Researcher: The target is an HPt domain-containing protein from Alteromonas.

Target sequence: MSDDVLANAEPSELSAKPEKEPNQRLNALSDEYWQKDDAIERIMGDKALFTRVCDLYSQNAPEKFKLLEKAVEGQDFTQVQVLSLKLKGMSADIGAVQLQKEFEALWELSKVADWVKVKAQLPSIGDDLNTFLELLEVA

Starting binder: VRELRELLARLRAAVERGDDDEVRRLFYEAVSVFERSSNNDDDDEAVDLFFAIISLFRNYYSRQ

In silico complex, binder last:
Amino acid sequence: MSDDVLANAEPSELSAKPEKEPNQRLNALSDEYWQKDDAIERIMGDKALFTRVCDLYSQNAPEKFKLLEKAVEGQDFTQVQVLSLKLKGMSADIGAVQLQKEFEALWELSKVADWVKVKAQLPSIGDDLNTFLELLEVA
Amino acid sequence: VRELRELLARLRAAVERGDDDEVRRLFYEAVSVFERSSNNDDDDEAVDLFFAIISLFRNYYSRQ
């Protein structure tokens, strides 16, 4: 039961009217990083619940990422896989599609024990996580 | 935490049966159980279970 029909994550509706000019890159990054409306819809449009789930993500994802970094440093293959999947799922739940893809890629690399690539990807994923947390704070 | 584990198991079974009404009922029951105690926010297992419940519902709903 691993198939996720989110394969049609079509972004078109979210960018219907936002601004452009100097903030156009920020708006485009926001749409790319966060498919907020799609995520809300998948929990029956419950915005209050969605806000609550985002708060929990902000409270817990940084700690799980620290544990992931420690697991990579210690070459704990099983823990890297477990934490990568958890962070992927949490990111998908709130529509953090860039992070979802990044944690999935990390999980795939951990399955073949490519420690060089796993270690190489962590700094950029950490940067993206921090950027996303800032987006959650502003939203 | 034990109640959340039980609800996740029941939710999985309802999803497997395709019982839409039971899936929605169990989902919101699980939300209610999680929110009854502020201690759950700081309980790693409770948070993990809650996100697993959200993910299961999200995946089921996206099939609809």

Modeller: None of these binders has been made or tested, so every structure and outcome here is computed.

Researcher: Does binding get worse or better with F57L, in the binder's fourth helix?

Modeller: Most likely neither, so the starting design stays. Phe57 lies against Ile43 and Met44 in a target loop. The smaller leucine keeps only Ile43, but the binder's Tyr61 picks up Met44, which may compensate.

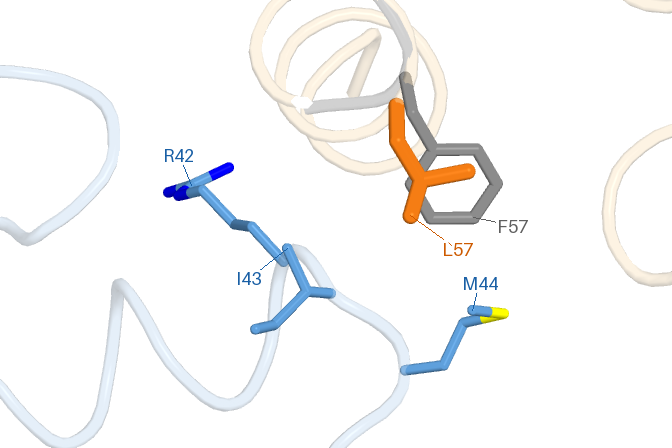
F57L near target Arg42, Ile43 and Met44, with the old side chain gray, the new one orange and target residues blue. Dashes in these pictures mark polar contacts in a single prediction; the description keeps to bonds found in a majority of the models.

Researcher: Is Y61M, one turn further along, a poorer binder than the starting design?

Modeller: No, it is predicted to bind better, and it becomes the best design so far. Tyrosine rests against target Glu41 and Arg42, whereas methionine only grazes Arg42. That thinner contact doesn't explain the gain.

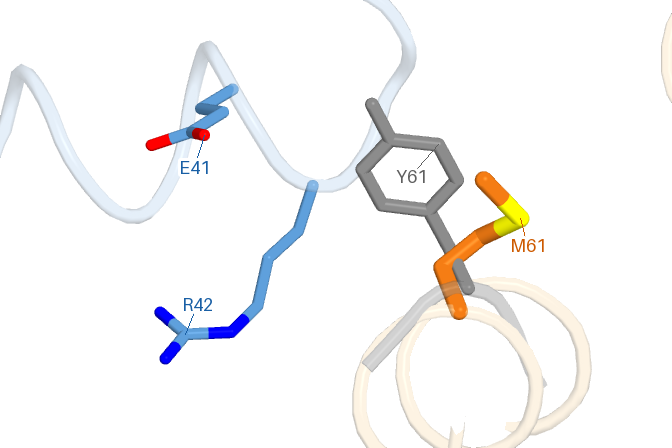
Y61M beside target Glu41 and Arg42.

Researcher: Can E35F, in the second helix, out-bind the best design so far?

Modeller: No, it is predicted to tie and is not kept. Glu35 forms a salt bridge with target Arg52. Phenylalanine still leans on that arginine, but the bridge goes, as does one from the binder's Asp41. An aromatic ring can sit favorably against arginine, perhaps offsetting the lost charge pairing.

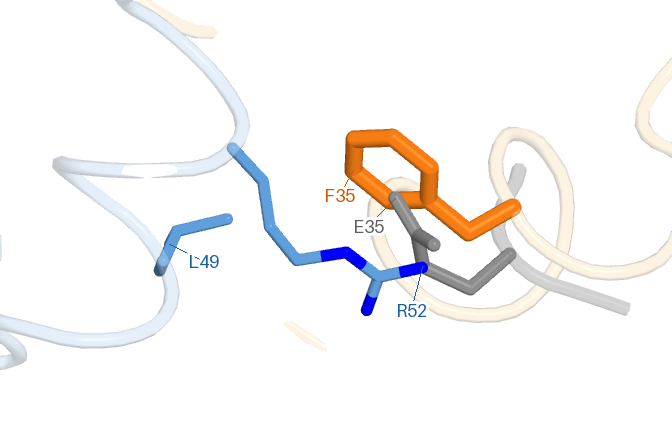
E35F with target Leu49 and Arg52.

Researcher: Where does F57Q/R58I/M61I, all in the fourth helix, land relative to the best design so far?

Modeller: On par in the predictions, so nothing is carried forward. Gln57 keeps target Met44 but loses Ile43. Arg58 touches target Arg42 and Ala92 and forms a salt bridge with Asp93; isoleucine gives up Ala92 and the bridge while still touching Arg42 and Asp93. Ile61 reaches target Met44, and the binder's Ile54 takes over Ile43. Losses and gains may cancel, but the mutations cannot be judged separately.

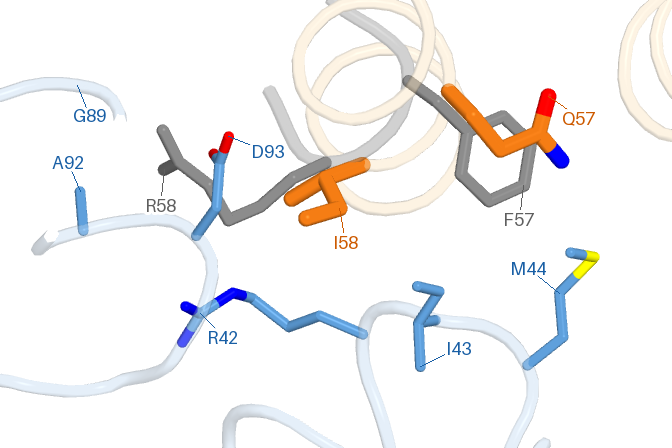
R58I and F57Q with target Arg42, Ile43, Met44, Ala92 and Asp93.

Researcher: Does binding survive F34L, in the second helix, intact?

Modeller: No, it is predicted to weaken, and Phe34 stays. Both side chains touch target Leu56, but with leucine the binder's Glu35 loses its bridge to target Arg52, and its Phe57 leaves target Ile43. The larger ring may help hold the surrounding interface in place.

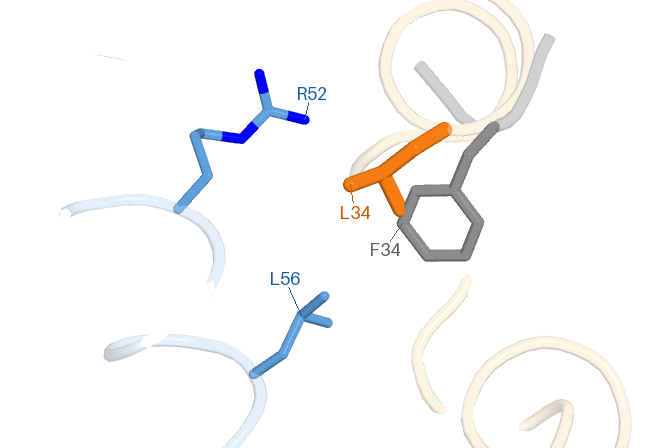
F34L near target Arg52 and Leu56.

Researcher: Does binding get worse or better with Y28E/F51V/F57W, spanning the second and fourth helices?

Modeller: Much worse, most likely, and the candidate is dropped. In the best design so far, Tyr28 touches target Met44 and hydrogen-bonds to Asp46, Phe51 nestles among target Val53, Leu56, Tyr57 and Met90, and Phe57 covers the target's Ile43 and Met44. The mutant has no reliable modelled placement. Glutamate could repel target Asp46 and valine could leave a cavity, but no single mutation can be blamed.

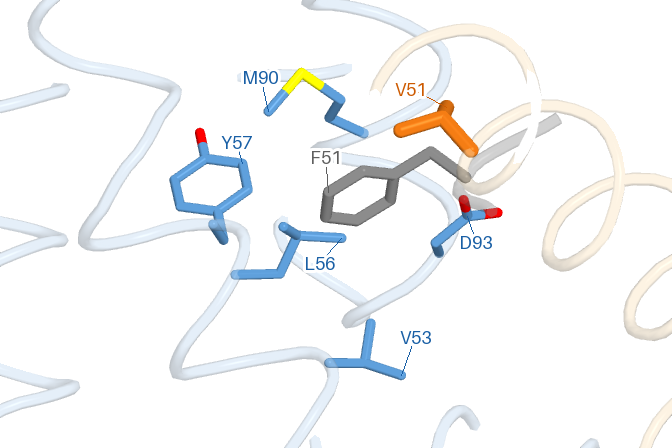
F51V among target Val53, Leu56, Tyr57, Met90 and Asp93.

Researcher: Is F51Y on its own a poorer binder than the best design so far?

Modeller: Yes, it is predicted to be far poorer, so Phe51 stays. Tyrosine adds only a hydroxyl, yet the binder no longer settles convincingly on the target. I infer that the hydrophobic pocket around Phe51 has little room for it, or no partner to repay burying a polar group.

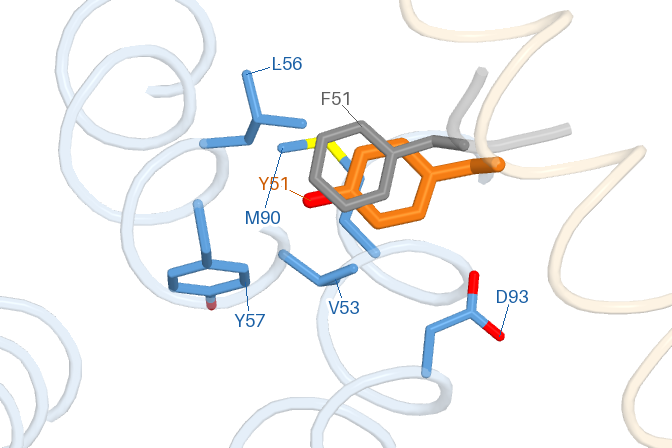
F51Y with target Val53, Leu56, Tyr57, Met90 and Asp93.

Researcher: Can R58Y out-bind the best design so far?

Modeller: No, it is expected to fall short, and Arg58 stays. Tyrosine keeps target Arg42 but loses Ala92 and Asp93. The isoleucine-containing candidate tied without the salt bridge while still touching Asp93, so losing that part of the surface altogether may matter more than losing the charge.

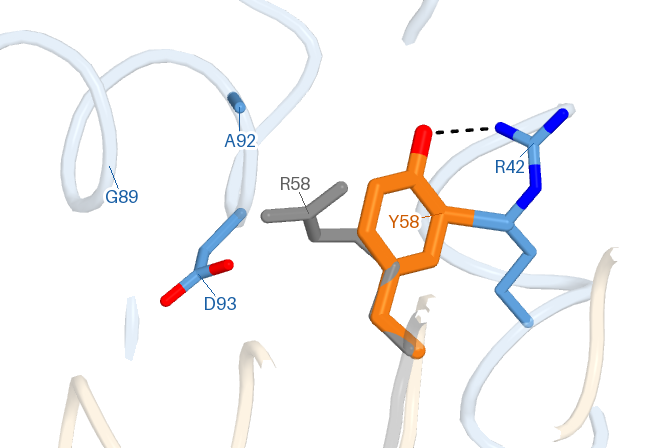
R58Y near target Arg42, Gly89, Ala92 and Asp93.

Researcher: Where does F51G land?

Modeller: Far below the best design so far in the predictions, and it is discarded. No trustworthy bound arrangement emerges. Glycine leaves nothing to fill the space among target Val53, Leu56, Tyr57 and Met90, and it also tends to loosen a helix. Either could contribute.

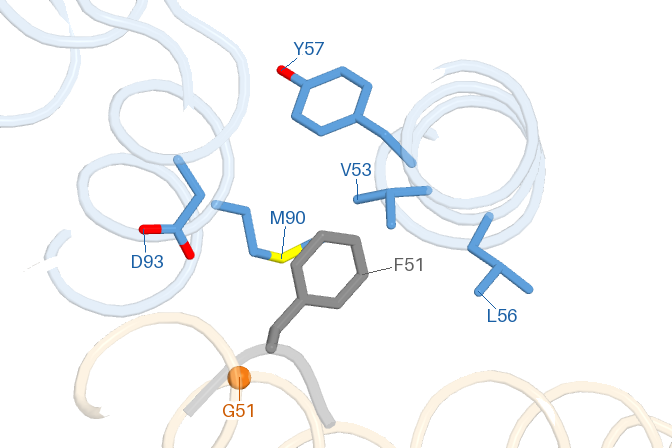
F51G facing target Val53, Leu56, Tyr57, Met90 and Asp93.

Researcher: Does binding survive F27H, in the second helix, intact?

Modeller: No, the computed binding weakens, so Phe27 stays. Its ring sits against target Leu49, which histidine only brushes. The binder's Ile54 gains contact with that leucine, apparently without making up the difference. A smaller, more polar ring is probably a poorer cover for this greasy spot.

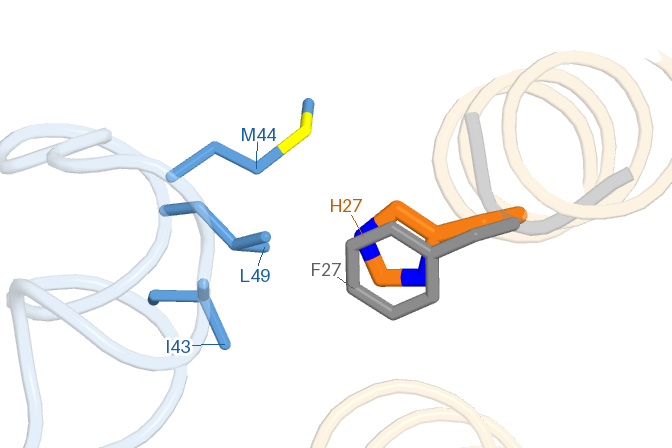
F27H beside target Ile43, Met44 and Leu49.

Researcher: Does binding get worse or better with F34Y?

Modeller: Most likely neither, and the mutation is not adopted. Tyrosine meets target Leu56 just as phenylalanine does. Taken with F34L, this suggests that position 34 favors an aromatic ring and, unlike position 51, has room for a hydroxyl.

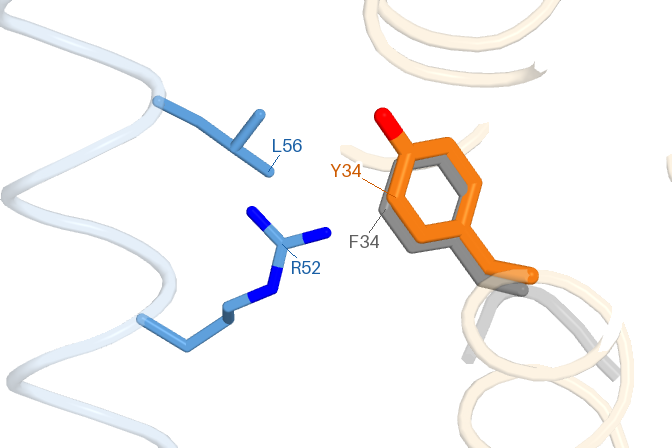
F34Y near target Arg52 and Leu56.

Researcher: Is M61R a poorer binder than the best design so far?

Modeller: No, it is predicted to be equivalent, so Met61 stays. Methionine skims target Arg42, and arginine makes similarly faint contact with Glu41, Arg42 and Met44. Neither engages firmly, which may be why adding a charge matters so little.

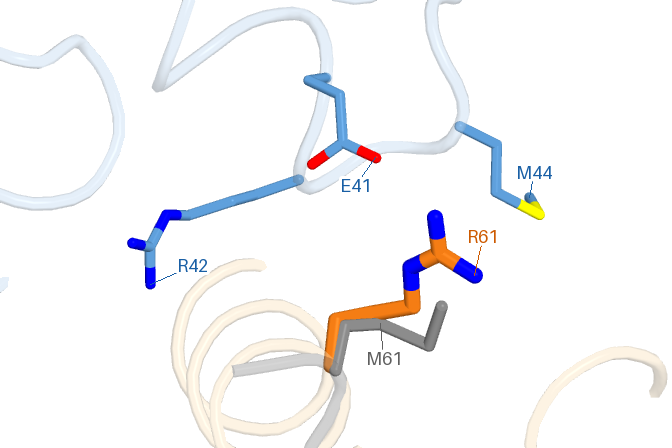
M61R with target Glu41, Arg42 and Met44.

Researcher: Can D44E/F51H/R58L, all in the fourth helix, out-bind the best design so far?

Modeller: No, it is predicted to fall far short and is set aside. Asp44 sits near the like-charged target Glu63, while Glu44 forms a salt bridge with target Lys64, which looks helpful. Leu58 touches target Arg42, Ile43 and Asp93 but has no salt bridge. His51 retains only Met90 of the target's pocket. The other results at position 51 make histidine the main suspect, though this candidate doesn't isolate it.

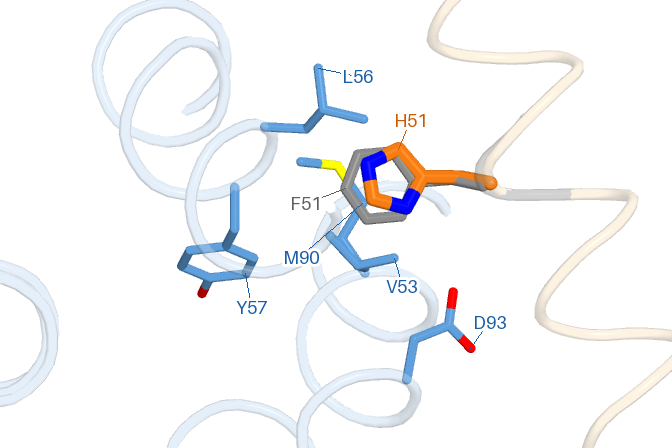
F51H among target Val53, Leu56, Tyr57, Met90 and Asp93.

Researcher: Where does F57P land?

Modeller: Far below the best design so far, by prediction, and it is not kept. Phe57 covers target Ile43 and Met44, but with proline the binder's position becomes uncertain. Leucine was tolerated here, so losing the ring is unlikely to be the whole cause. Proline lacks the backbone hydrogen that a helix needs and probably distorts the fourth helix.

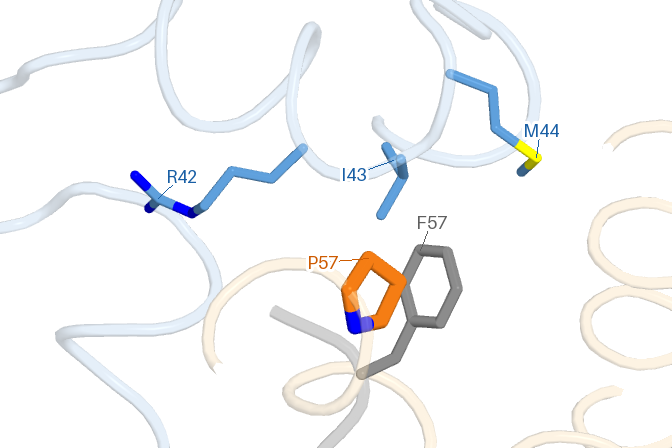
F57P near target Arg42, Ile43 and Met44.

Researcher: Does binding survive F51R intact?

Modeller: No, it is predicted to weaken sharply, and Phe51 stays again. Arginine touches target Gly89 and Met90, abandoning Val53, Leu56 and Tyr57. The whole binder shifts, and its Tyr28 moves from target Met44 to Leu49. A charged side chain seems unable to take the ring's place in this hydrophobic pocket.

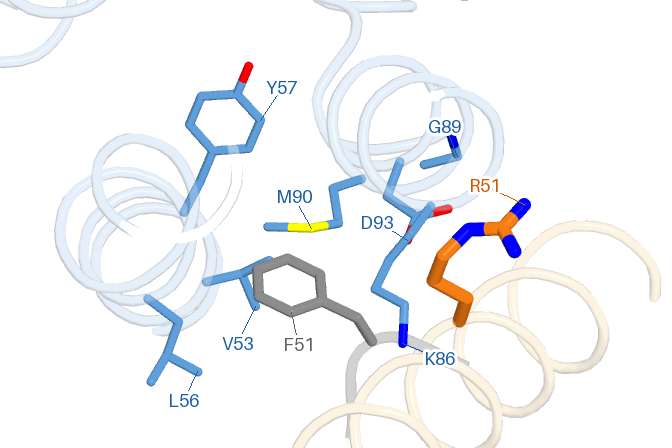
F51R with target Val53, Leu56, Tyr57, Lys86, Gly89, Met90 and Asp93.

Researcher: Does binding get worse or better with V1P, at the binder's N-terminus?

Modeller: Much better, most likely, and this becomes the best design so far. Neither valine nor proline makes lasting contact with the target. The binder's Asp44 no longer sits close to target Glu63, but that distant change hardly explains so large a gain. Proline is generally easy to accommodate ahead of a helix, so an effect on the binder's own structure is possible, though speculative.

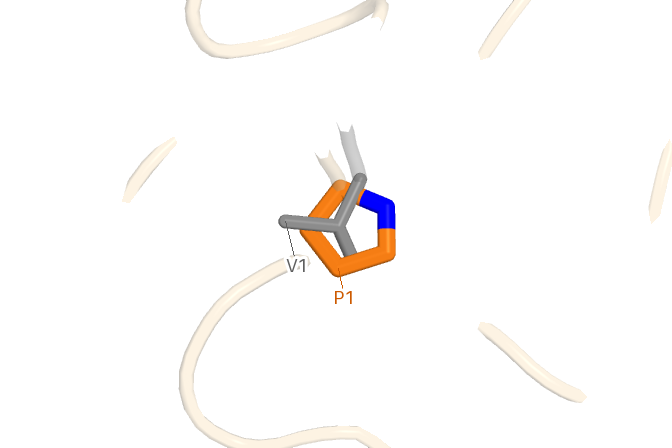
V1P, with no target residue close enough to be drawn.

Researcher: With Pro1 in place, is E35F a poorer binder than the best design so far?

Modeller: No, it is again predicted to be equivalent and is not taken up. The ring now reaches target Leu56 as well as Arg52, while the bridges from binder positions 35 and 41 to that arginine disappear. It still looks like an even trade of charge pairing for surface contact.

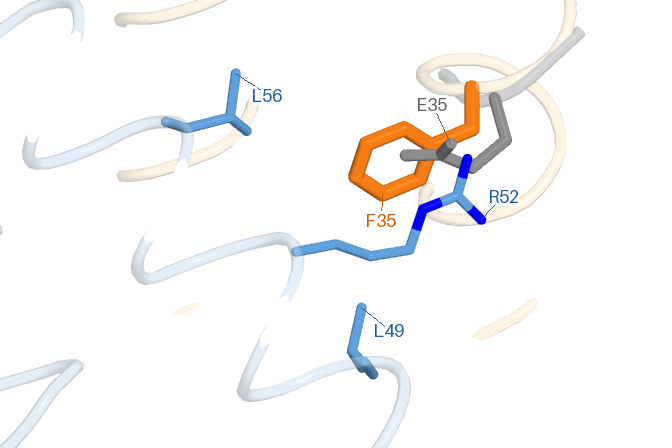
E35F with target Leu49, Arg52 and Leu56.

Researcher: Can E35F/D41E/S55F, across the second, third and fourth helices, out-bind the best design so far?

Modeller: Yes, the predictions say it can, and all three mutations are carried forward. Phe35 lies against target Arg52 and Leu56. Glu41 keeps target Leu56 but lacks aspartate's bridge to Arg52. Ser55 offers a hydrogen bond to target Asp93, whereas Phe55 spreads over Gly89, Ala92 and Asp93, with a backbone hydrogen bond to Asp93. The binder's Phe51 also reaches that aspartate, although its Arg58 loses the salt bridge there.

Glycine and alanine leave a shallow helix surface that a flat ring can cover, making Phe55 a plausible source of the gain. E35F alone tied, but S55F and D41E are never separated, so the credit belongs to the combination.

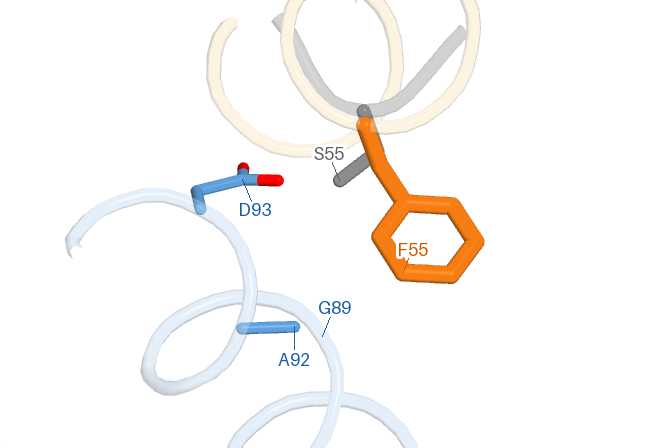
S55F against target Gly89, Ala92 and Asp93.

Researcher: Where does D20A, in the second helix, land?

Modeller: On par with the best design so far in the predictions, so Asp20 stays. Neither side chain has persistent contact with the target, which fits the lack of effect.

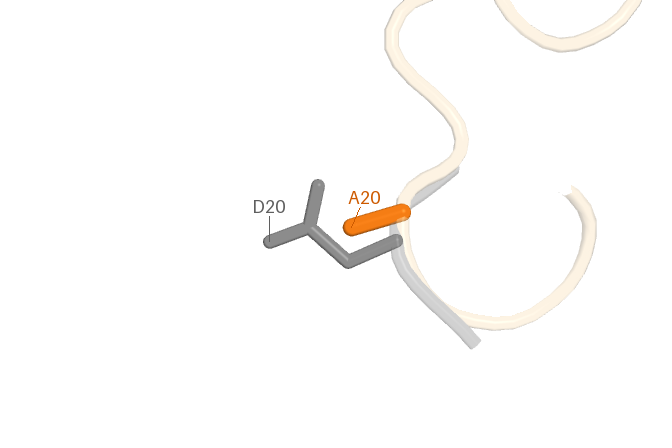
D20A, with no target residue near enough to be shown.

Researcher: Which design is best overall?

Modeller: The one carrying V1P/E35F/D41E/S55F/Y61M. It is predicted to bind far better than the starting design, with a confidently modelled interface.

Final binder: PRELRELLARLRAAVERGDDDEVRRLFYEAVSVFFRSSNNEDDDEAVDLFFAIIFLFRNYMSRQ

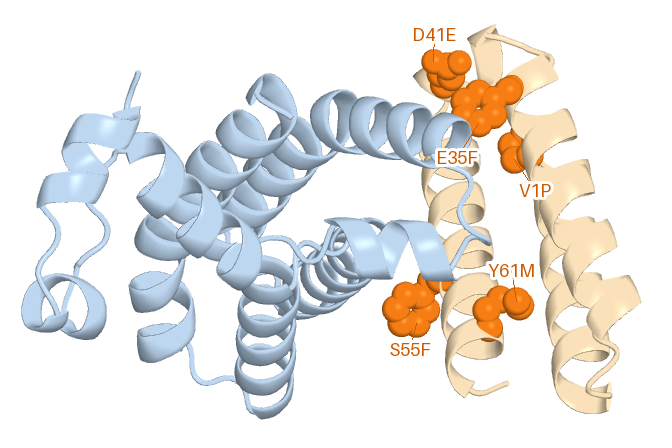
The final complex, with the target pale blue, the binder pale orange and side chains that differ from the start as orange spheres.

Researcher: What does this target want from a binder?

Modeller: The predictions favor a largely hydrophobic face built around the binder's Phe51, seated among target Val53, Leu56, Tyr57 and Met90. They also favor an aromatic ring at position 34 against target Leu56 and phenylalanine at 27 against Leu49. Position 57, over target Ile43 and Met44, accepts phenylalanine or leucine. Phe55 across target Gly89 and Ala92 is favored in company with Phe35 and Glu41.

Polar contacts line this face in the final model: the binder's Tyr28 hydrogen-bonds to target Asp46, its Asp48 pairs with target Lys64 and Lys86, and its Arg58 pairs with target Asp38 while still touching Asp93. None is shown individually to be essential, and the bridges to target Arg52 appear dispensable. The predictions also favor proline at the binder's first position and methionine or arginine at 61, for reasons the contacts leave unclear.

They argue against shrinking Phe51 or making it polar or charged, and against histidine at 27, leucine at 34, tyrosine at 58 and proline within the fourth helix at 57.